The starting design is a 94-residue helical minibinder set against an (S)-ureidoglycine aminohydrolase cupin domain-containing protein from Hyphomicrobiales. All structures and binding effects described here are computed, not measured.

Target: MTLHRLDPSAAEPIIEPVAADRVLAGAPQTIVRVTYDAPAERLCAGEWEAGVGTWRVSYEEWEYCLVTAGRCIVTGDDGTRIEAGPGDSFVLEPGFSGTWEVVEPMRKHWVIRTP

Starting design: DEEARYRALGGSDDPADRRRFVDLYAERLSRLLPAASRAELKAGLRALFQGRRSNLDAFLAFAAARVSPSRKREALREIMVAFYYIRIPQILRR

This is the structural model for those sequences.
């Protein structure tokens, strides 16, 4: 089958606090729902939610993000900065390191690919 | 289901599950890389758990040097898929 409906409501949530050693502010928790998982293509997609907080991130993978609710600010260690709200999209490339700040409880759709 | 098993074992934090993943996946790779010893394949797979791109690149180079040209794309793809199974749970917990 080459056409797939993605249904977050059918996915088991993965609920995790952000690891304390990466947290800079707040006590953020994430909820991840995987809706597409294709190991042969090294692709995974789904929905993600997070509460208010700020934490450090480091990317080994490629990621596309589409914000569907809330607001975040993503800042690279090189000083680049994106603020995103509903309808905004962006890409994080392998090697990105910096911070995610969730300003309003947010939701995004995402696609990742491992090297 | 073989994919479900690889997903469960490769993504586990339990050392016993990781050892079992390495054993099972090394057998899978040995069919594509008969010129590599089982011990060499297991060592390459173990290094992927560190999540470093350089370990993946090193294992890909090792395999490329030991595979027939007709099997190269398949062998390298299977190694990259092993990296996926190992790393996805950590990435999702980020």
């Amino acid at each position: 089958m080459t056409l797939h409906r993605l249904d977050p409501s059918a996915a088991e949530p993965i609920i995790e606090p952000v690891a304390a050693d990466r947290v800079l502010a707040g006590a953020p928790q994430t909820i991840v729902r995987v809706t597409y998982d294709a190991p042969a293509e090294r692709l995974c997609a789904g929905e993600w939610e997070a509460g208010v907080g700020t934490w450090r991130v480091s990317y080994e993978e490629w990621e596309y993000c589409l914000v569907t609710a809330g607001r975040c600010i993503v800042t690279g260690d090189d000083g680049t900065r994106i603020e995103a709200g509903p309808g905004d999209s962006f890409v994080l490339e392998p090697g990105f390191s910096g911070t995610w700040e969730v300003v309003e409880p947010m939701r995004k759709h995402w696609v990742i690919r491992t090297p | 289901d073989e994919e479900a098993r690889y997903r469960a074992l490769g993504g586990s934090d339990d050392p016993a599950d990781r050892r079992r993943f390495v054993d099972l996946y090394a057998e899978r790779l040995s069919r594509l890389l008969p010129a590599a010893s089982r011990a060499e394949l297991k060592a390459g797979l173990r290094a992927l758990f560190q999540g470093r791109r350089s370990n993946l690149d090193a294992f890909l180079a090792f395999a490329a040097a030991r595979v027939s040209p007709s099997r190269k794309r398949e062998a390298l793809r299977e190694i990259m898929v092993a990296f996926y199974y190992i790393r996805i749970p950590q990435i999702l917990r980020r």

The binder's fifth helix makes most of the contact. Its Y84 lies against target P39, R42, L43 and C44, hydrogen bonding to D37 and the L43 backbone. Further along, binder I88 and L92 cover hydrophobic strand residues, and the terminal R94 pairs with target E61 and E63. From other helices, binder R7 reaches target D37, while binder R53 and L56 rest on target P115.

## Trial 1: R7N and R53V

Q: What happens when R7N and R53V replace two binder arginines?

A: Predicted binding is essentially unchanged. Binder N7 gives up the salt bridge to target D37, while V53 leaves target P115 for packing and a backbone hydrogen bond with E60. Binder L92 also picks up target I14. Gains may offset losses, and the starting design remains the current lead.

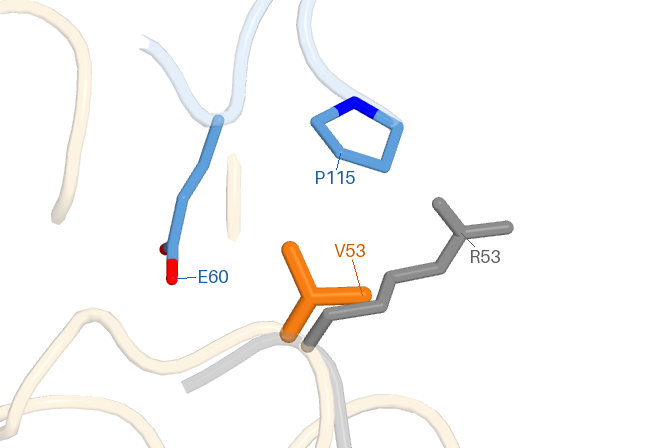
R53V is shown with target E60 and P115, with the old side chain gray, the new one orange and target residues blue. The close-ups each come from a single predicted structure, whose polar contacts are dashed; the description keeps to bonds found in a majority of the models.

## Trial 2: G51R and I91K

Q: How does the binder fare with added positive charge from G51R and I91K?

A: It is expected to be a much weaker binder. Binder G51 originally grazes target E60, and I91 leans on target E61. Positive charges look like natural partners for these glutamates, yet the variant cannot be placed reliably, so its contacts offer no explanation.

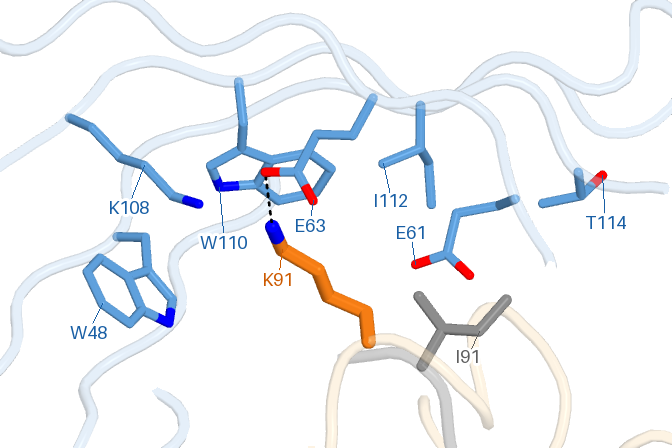
I91K is shown with target W48, E61, E63, K108, W110, I112 and T114.

## Trial 3: Y84F and I88F

Q: What do the phenylalanines of Y84F and I88F do?

A: They are predicted to destabilize the complex severely, leaving no dependable pose. Binder F84 lacks the hydroxyl that lets tyrosine hydrogen bond to the target, and F88 puts a rigid ring where isoleucine fits against target C44, I112 and T114. Lost polar bonds, crowding or both could be responsible.

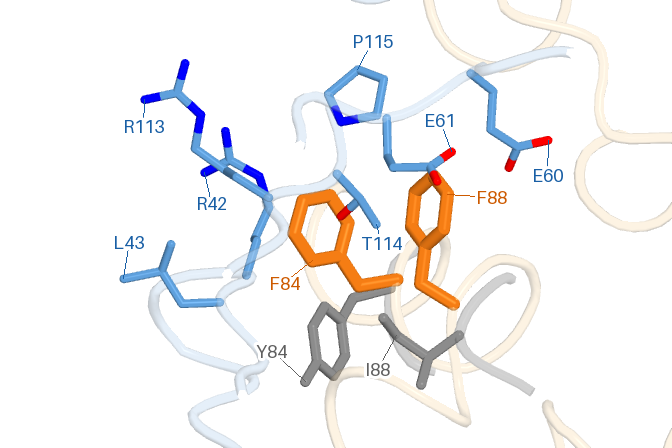
Y84F and I88F are overlaid on the earlier pose, near target residues including R42, L43 and T114.

## Trial 4: R77L and R94D

Q: What follows from R77L and R94D?

A: Predicted binding is sharply reduced, and the binder's placement becomes uncertain. Binder R77 only brushes target A40, but R94 bonds with target R22 and Y59 and forms salt bridges to E61 and E63. Aspartate would plausibly repel those glutamates, although its effect is not isolated.

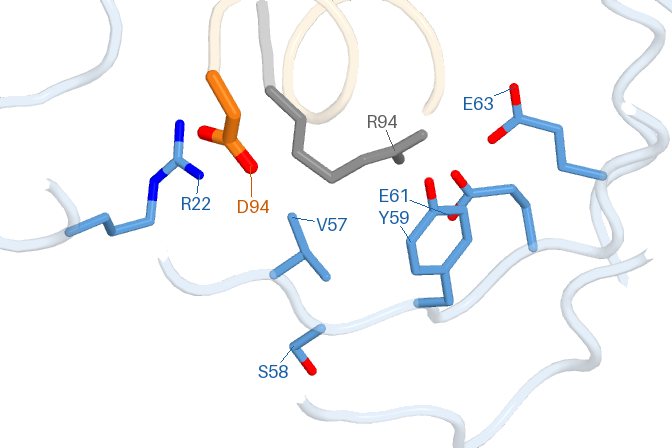
R94D is overlaid on the earlier pose, near target residues including R22, Y59, E61 and E63.

## Trial 5: F83I and L92H

Q: How does the interface respond to F83I and L92H?

A: The modelled interface deteriorates greatly. Binder I83 still meets target P115, though binder R53 no longer does. Binder L92 covers target V32 and W110, whereas H92 touches I14 instead. The more polar histidine may suit that greasy patch poorly, but losing the ring at 83 could also matter.

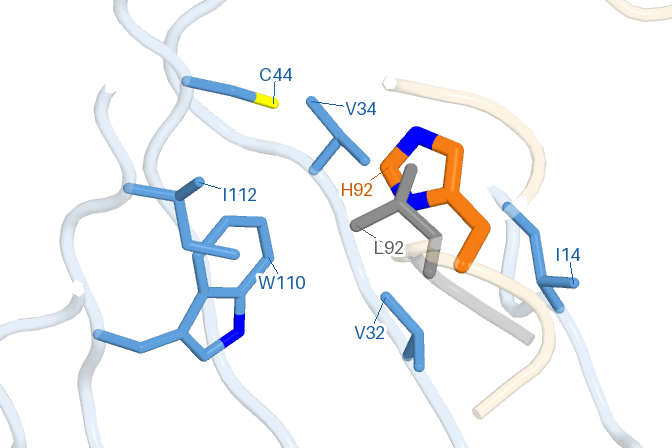
L92H is shown with target I14, V32, V34, C44, W110 and I112.

## Trial 6: R53L, M80R and I88L

Q: What comes of combining R53L, M80R and I88L?

A: Predicted binding is improved, and all three changes enter the current lead. Binder L53 keeps target P115 and adds E60 and P94. Binder R80 gains target P115, despite sitting near the like-charged R42. Binder L88 retains only target C44, while binder Y84 gains target T114 and binder R87 gains target E60. Broader packing on the target's loops may explain the result, though no single change can be credited.

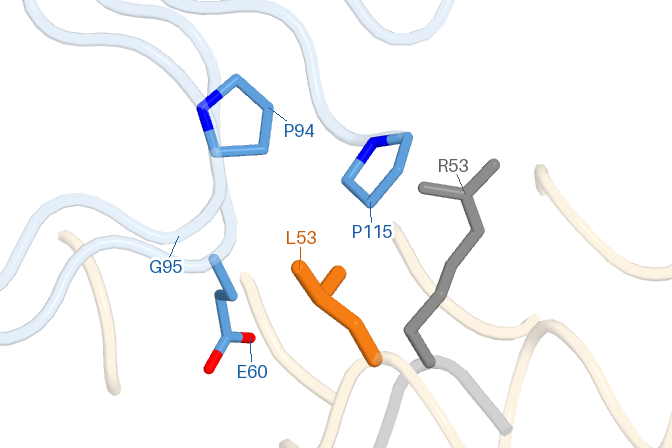
R53L is shown with target E60, P94, G95 and P115.

## Trial 7: L53E and L88Y

Q: What if L53E and L88Y replace the new leucines?

A: The pair is strongly disfavored by the calculation, which settles on no reliable pose. Binder E53 would bring negative charge toward target E60, and Y88 needs more room than leucine beside target C44. Repulsion and crowding are both reasonable guesses.

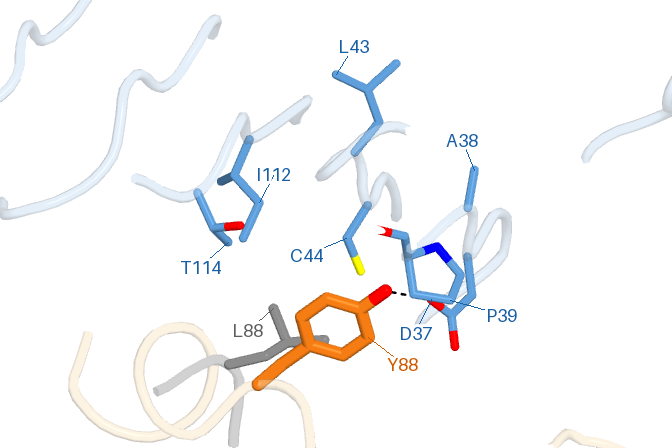
L88Y is shown with target residues including C44, I112 and T114.

## Trial 8: Y85S, I91N and R94V

Q: Where do Y85S, I91N and R94V take the design?

A: Predicted binding drops steeply, with no trustworthy placement. In the current lead, binder Y85 covers target P39, I91 rests on target E60 and E61, and R94 pairs with target E61. Small polar residues at 85 and 91 probably sacrifice packing, and valine cannot form a salt bridge.

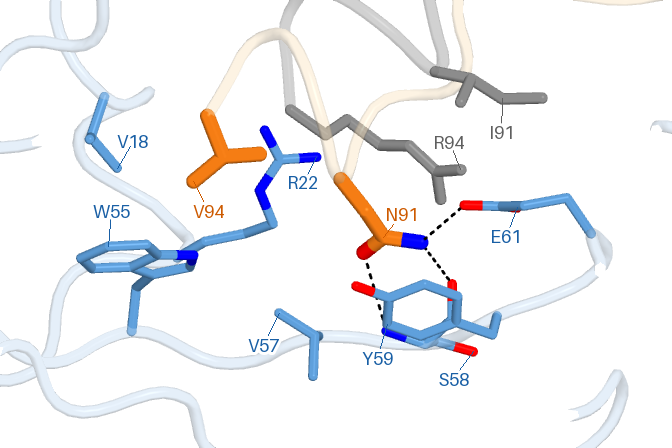
R94V and I91N are shown with target residues including R22, S58, Y59 and E61.

## Trial 9: D57E and F83W

Q: What is the effect of D57E and F83W?

A: The modelled interface improves, and both changes join the current lead. Binder F83 lies on target T114 and P115; W83 keeps P115 and both packs against and hydrogen bonds to E60, which binder L53 releases. Tryptophan's ring NH offers a donor that phenylalanine lacks. That is a plausible source of the gain, since position 57 makes no lasting target contact, but the changes are not separated.

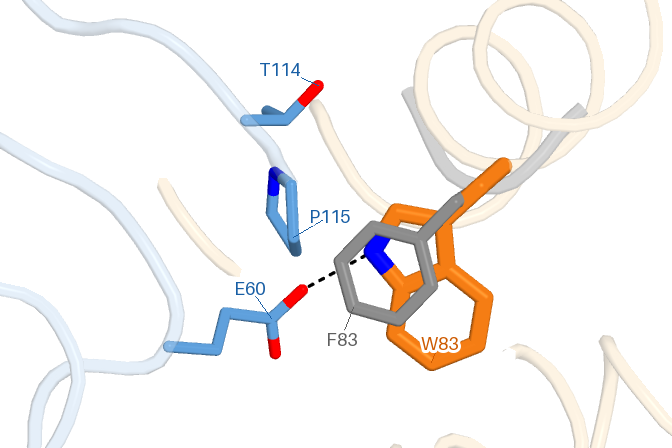
F83W is shown with target E60, T114 and P115.

## Trial 10: G10A and L33N

Q: Do G10A and L33N shift the prediction?

A: Predicted binding stays about level, so the current lead stands. Binder position 10, in the first helix, gains a methyl group, and loop position 33 turns polar. Neither engages the target steadily before or after.

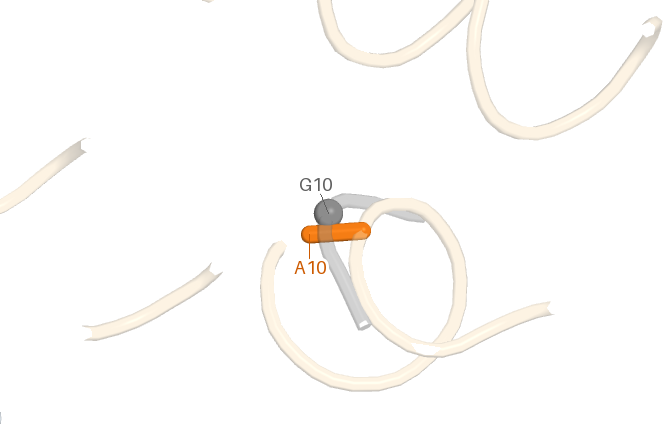
G10A is shown, with no target residue close enough to draw.

## Trial 11: R38K and A75V

Q: How do R38K and A75V compare with the current lead?

A: The calculation has no clear preference, and neither is kept. Binder K38 preserves a positive charge and V75 adds bulk, both without steady target contact. Binder R94 gains a backbone hydrogen bond to target R22, to no evident benefit.

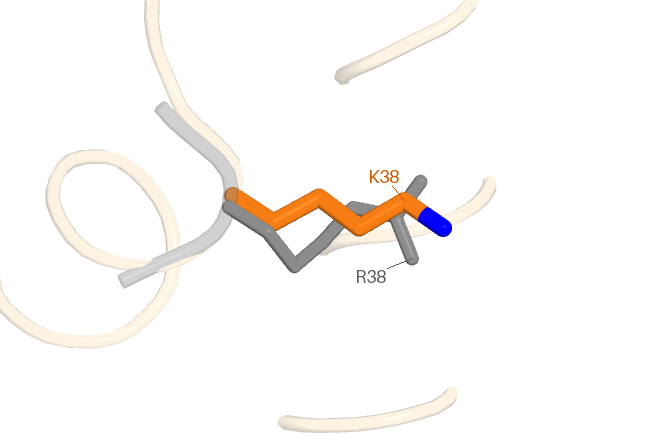
R38K is shown, with no target residue in range.

## Trial 12: D23E and A75V

Q: What about pairing D23E with A75V?

A: The variant is expected to bind about as well as the current lead, which stays. Binder E23 lengthens an acidic side chain in the second helix, and neither changed position holds onto the target.

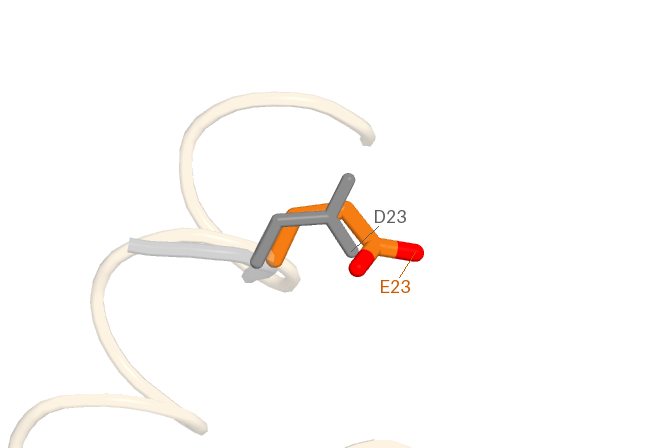
D23E is shown, with no target residue nearby.

## Trial 13: Q50E and A75V

Q: And what if Q50E accompanies A75V?

A: Predicted binding is greatly reduced. Neither position contacts the target steadily, yet binder W83 loses its hydrogen bond to target E60, and binder L92 loses target V34. A75V is tolerated in its other pairings, so suspicion falls on the added negative charge, but direct contacts do not explain the loss.

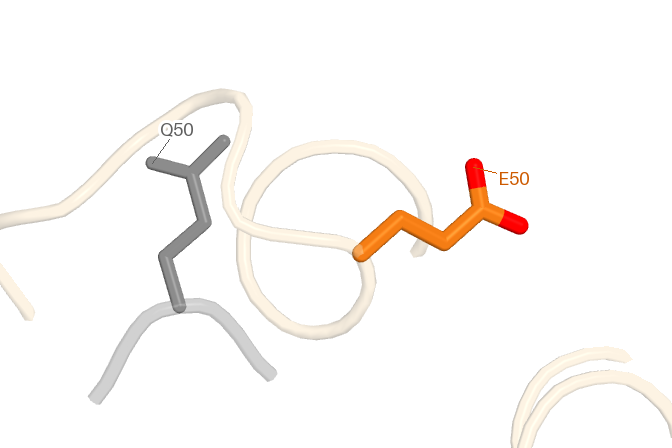
Q50E is shown with the old binder overlaid on the new pose and no target residue in range.

## Trial 14: L33N and R38K

Q: What do L33N and R38K do together?

A: They leave predicted binding much the same and are not carried forward. Both binder positions remain outside the interface. Binder R94 again gains a backbone hydrogen bond to target R22, a reminder that an extra contact need not change the outcome.

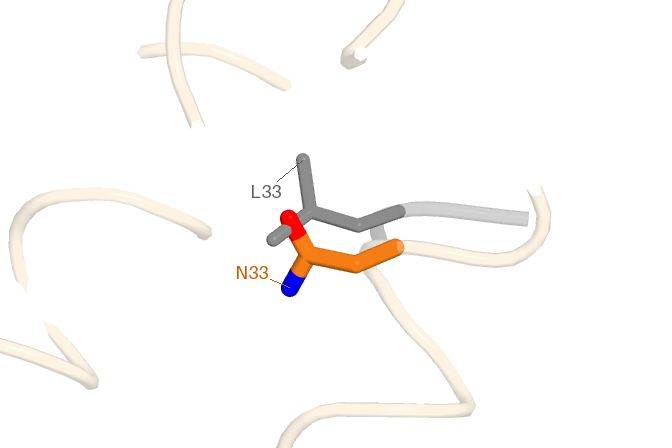
L33N is shown, with no target residue near enough to include.

## Trial 15: W83F and Y84A

Q: What results from trimming side chains with W83F and Y84A?

A: This variant is expected to be a weaker binder. Binder F83 keeps target P115 but loses E60, and A84 loses the hydrogen bonds to target D37 and L43, along with packing on L43 and C44. Binder V81 and R93 also release target P39 and E16, respectively. New contacts from binder R7 and L53 apparently cannot compensate.

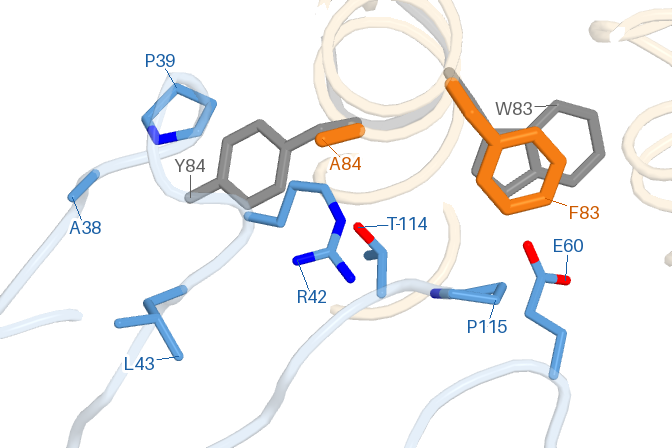
Y84A and W83F are shown with target residues including P39, R42, L43, E60 and P115.

## Trial 16: S54A, N55A and R80H

Q: How do S54A, N55A and R80H play out?

A: They are predicted to destabilize the complex. Binder H80 removes the like-charge pairing with target R42, keeps the packing and hydrogen bonds to the target P115 backbone. That looks helpful, so the contacts do not account for the result. Binder positions 54 and 55 have no steady target contact, though they might influence the fourth helix.

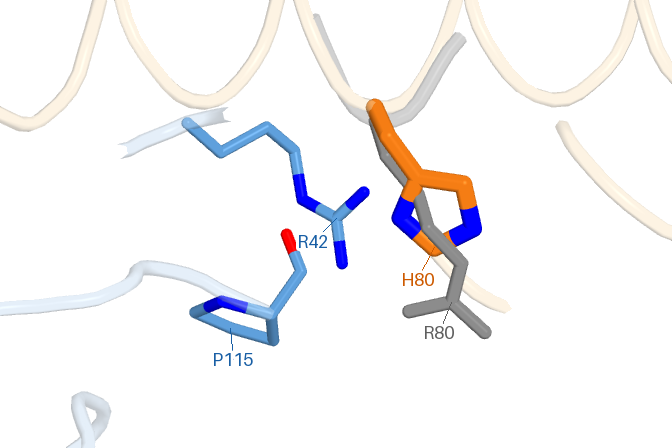
R80H is shown with target R42 and P115.

## Trial 17: Y84R and I91S

Q: What does the calculation make of Y84R and I91S?

A: It strongly disfavors them and finds no convincing pose. Binder R84 could in principle pair with target D37, but it removes the aromatic ring and brings positive charge toward target R42. Binder S91, meanwhile, offers less surface than isoleucine to target E60 and E61.

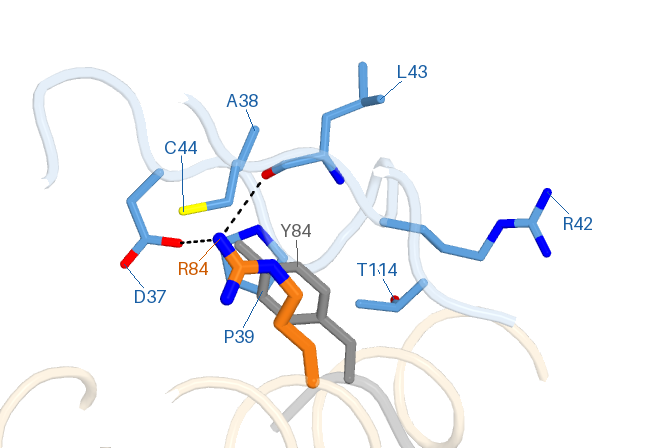
Y84R is shown with target residues including D37, P39, R42 and C44.

## Trial 18: R80I and Y84M

Q: How do the nonpolar replacements R80I and Y84M fare?

A: Predicted binding falls far below that of the current lead, and the pose is uncertain. Binder I80 drops the charge beside target R42 but may not reach P115. Binder M84 has neither tyrosine's flat ring nor its hydroxyl, suggesting that hydrophobicity alone is not enough here.

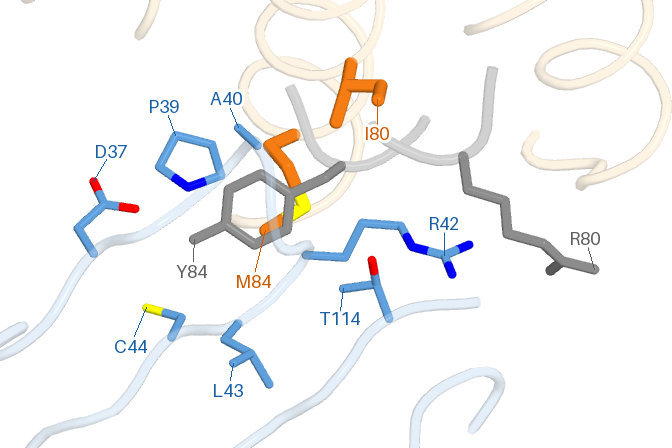
Y84M and R80I are shown with target residues including D37, P39, R42 and L43.

## What this target wants

The best design overall comes from trial 9. It carries R53L, D57E, M80R, F83W and I88L, and is expected to be a much stronger binder than the starting design.

Final design: DEEARYRALGGSDDPADRRRFVDLYAERLSRLLPAASRAELKAGLRALFQGRLSNLEAFLAFAAARVSPSRKREALREIRVAWYYIRLPQILRR

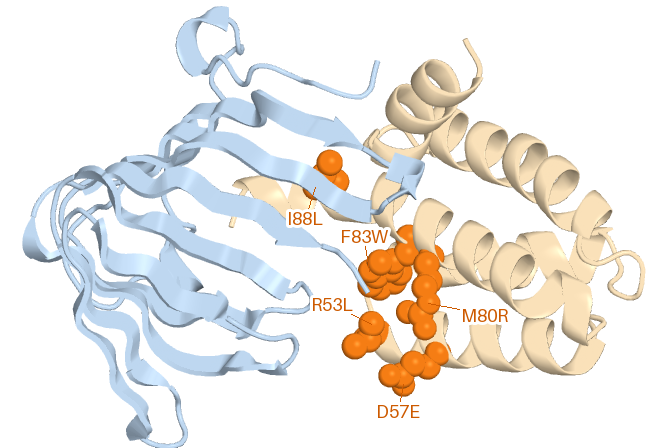
The final complex is shown with the target pale blue, the binder pale orange and side chains that differ from the start as orange spheres.

The predictions favor an interface built on the binder's fifth helix, with aromatic residues that also hydrogen bond: tyrosine at 84 for target D37 and L43, and tryptophan at 83 for target E60 and P115. Around them, they favor aliphatic side chains: binder L53 on target P115, L88 on target C44, I91 against target E60 and E61, and L92 on target V32, V34 and W110. Binder arginines 7, 87, 93 and 94 meet target D37, E60, E16 and E61, respectively, and binder R80 is tolerated beside target R42.

Because changes come in groups, lessons about single positions remain inferences. The predictions disfavor designs that replace binder Y84, put an aromatic ring at 88, make 91 or 92 polar, remove the positive charge at 94, or add an acid at 50 or 53.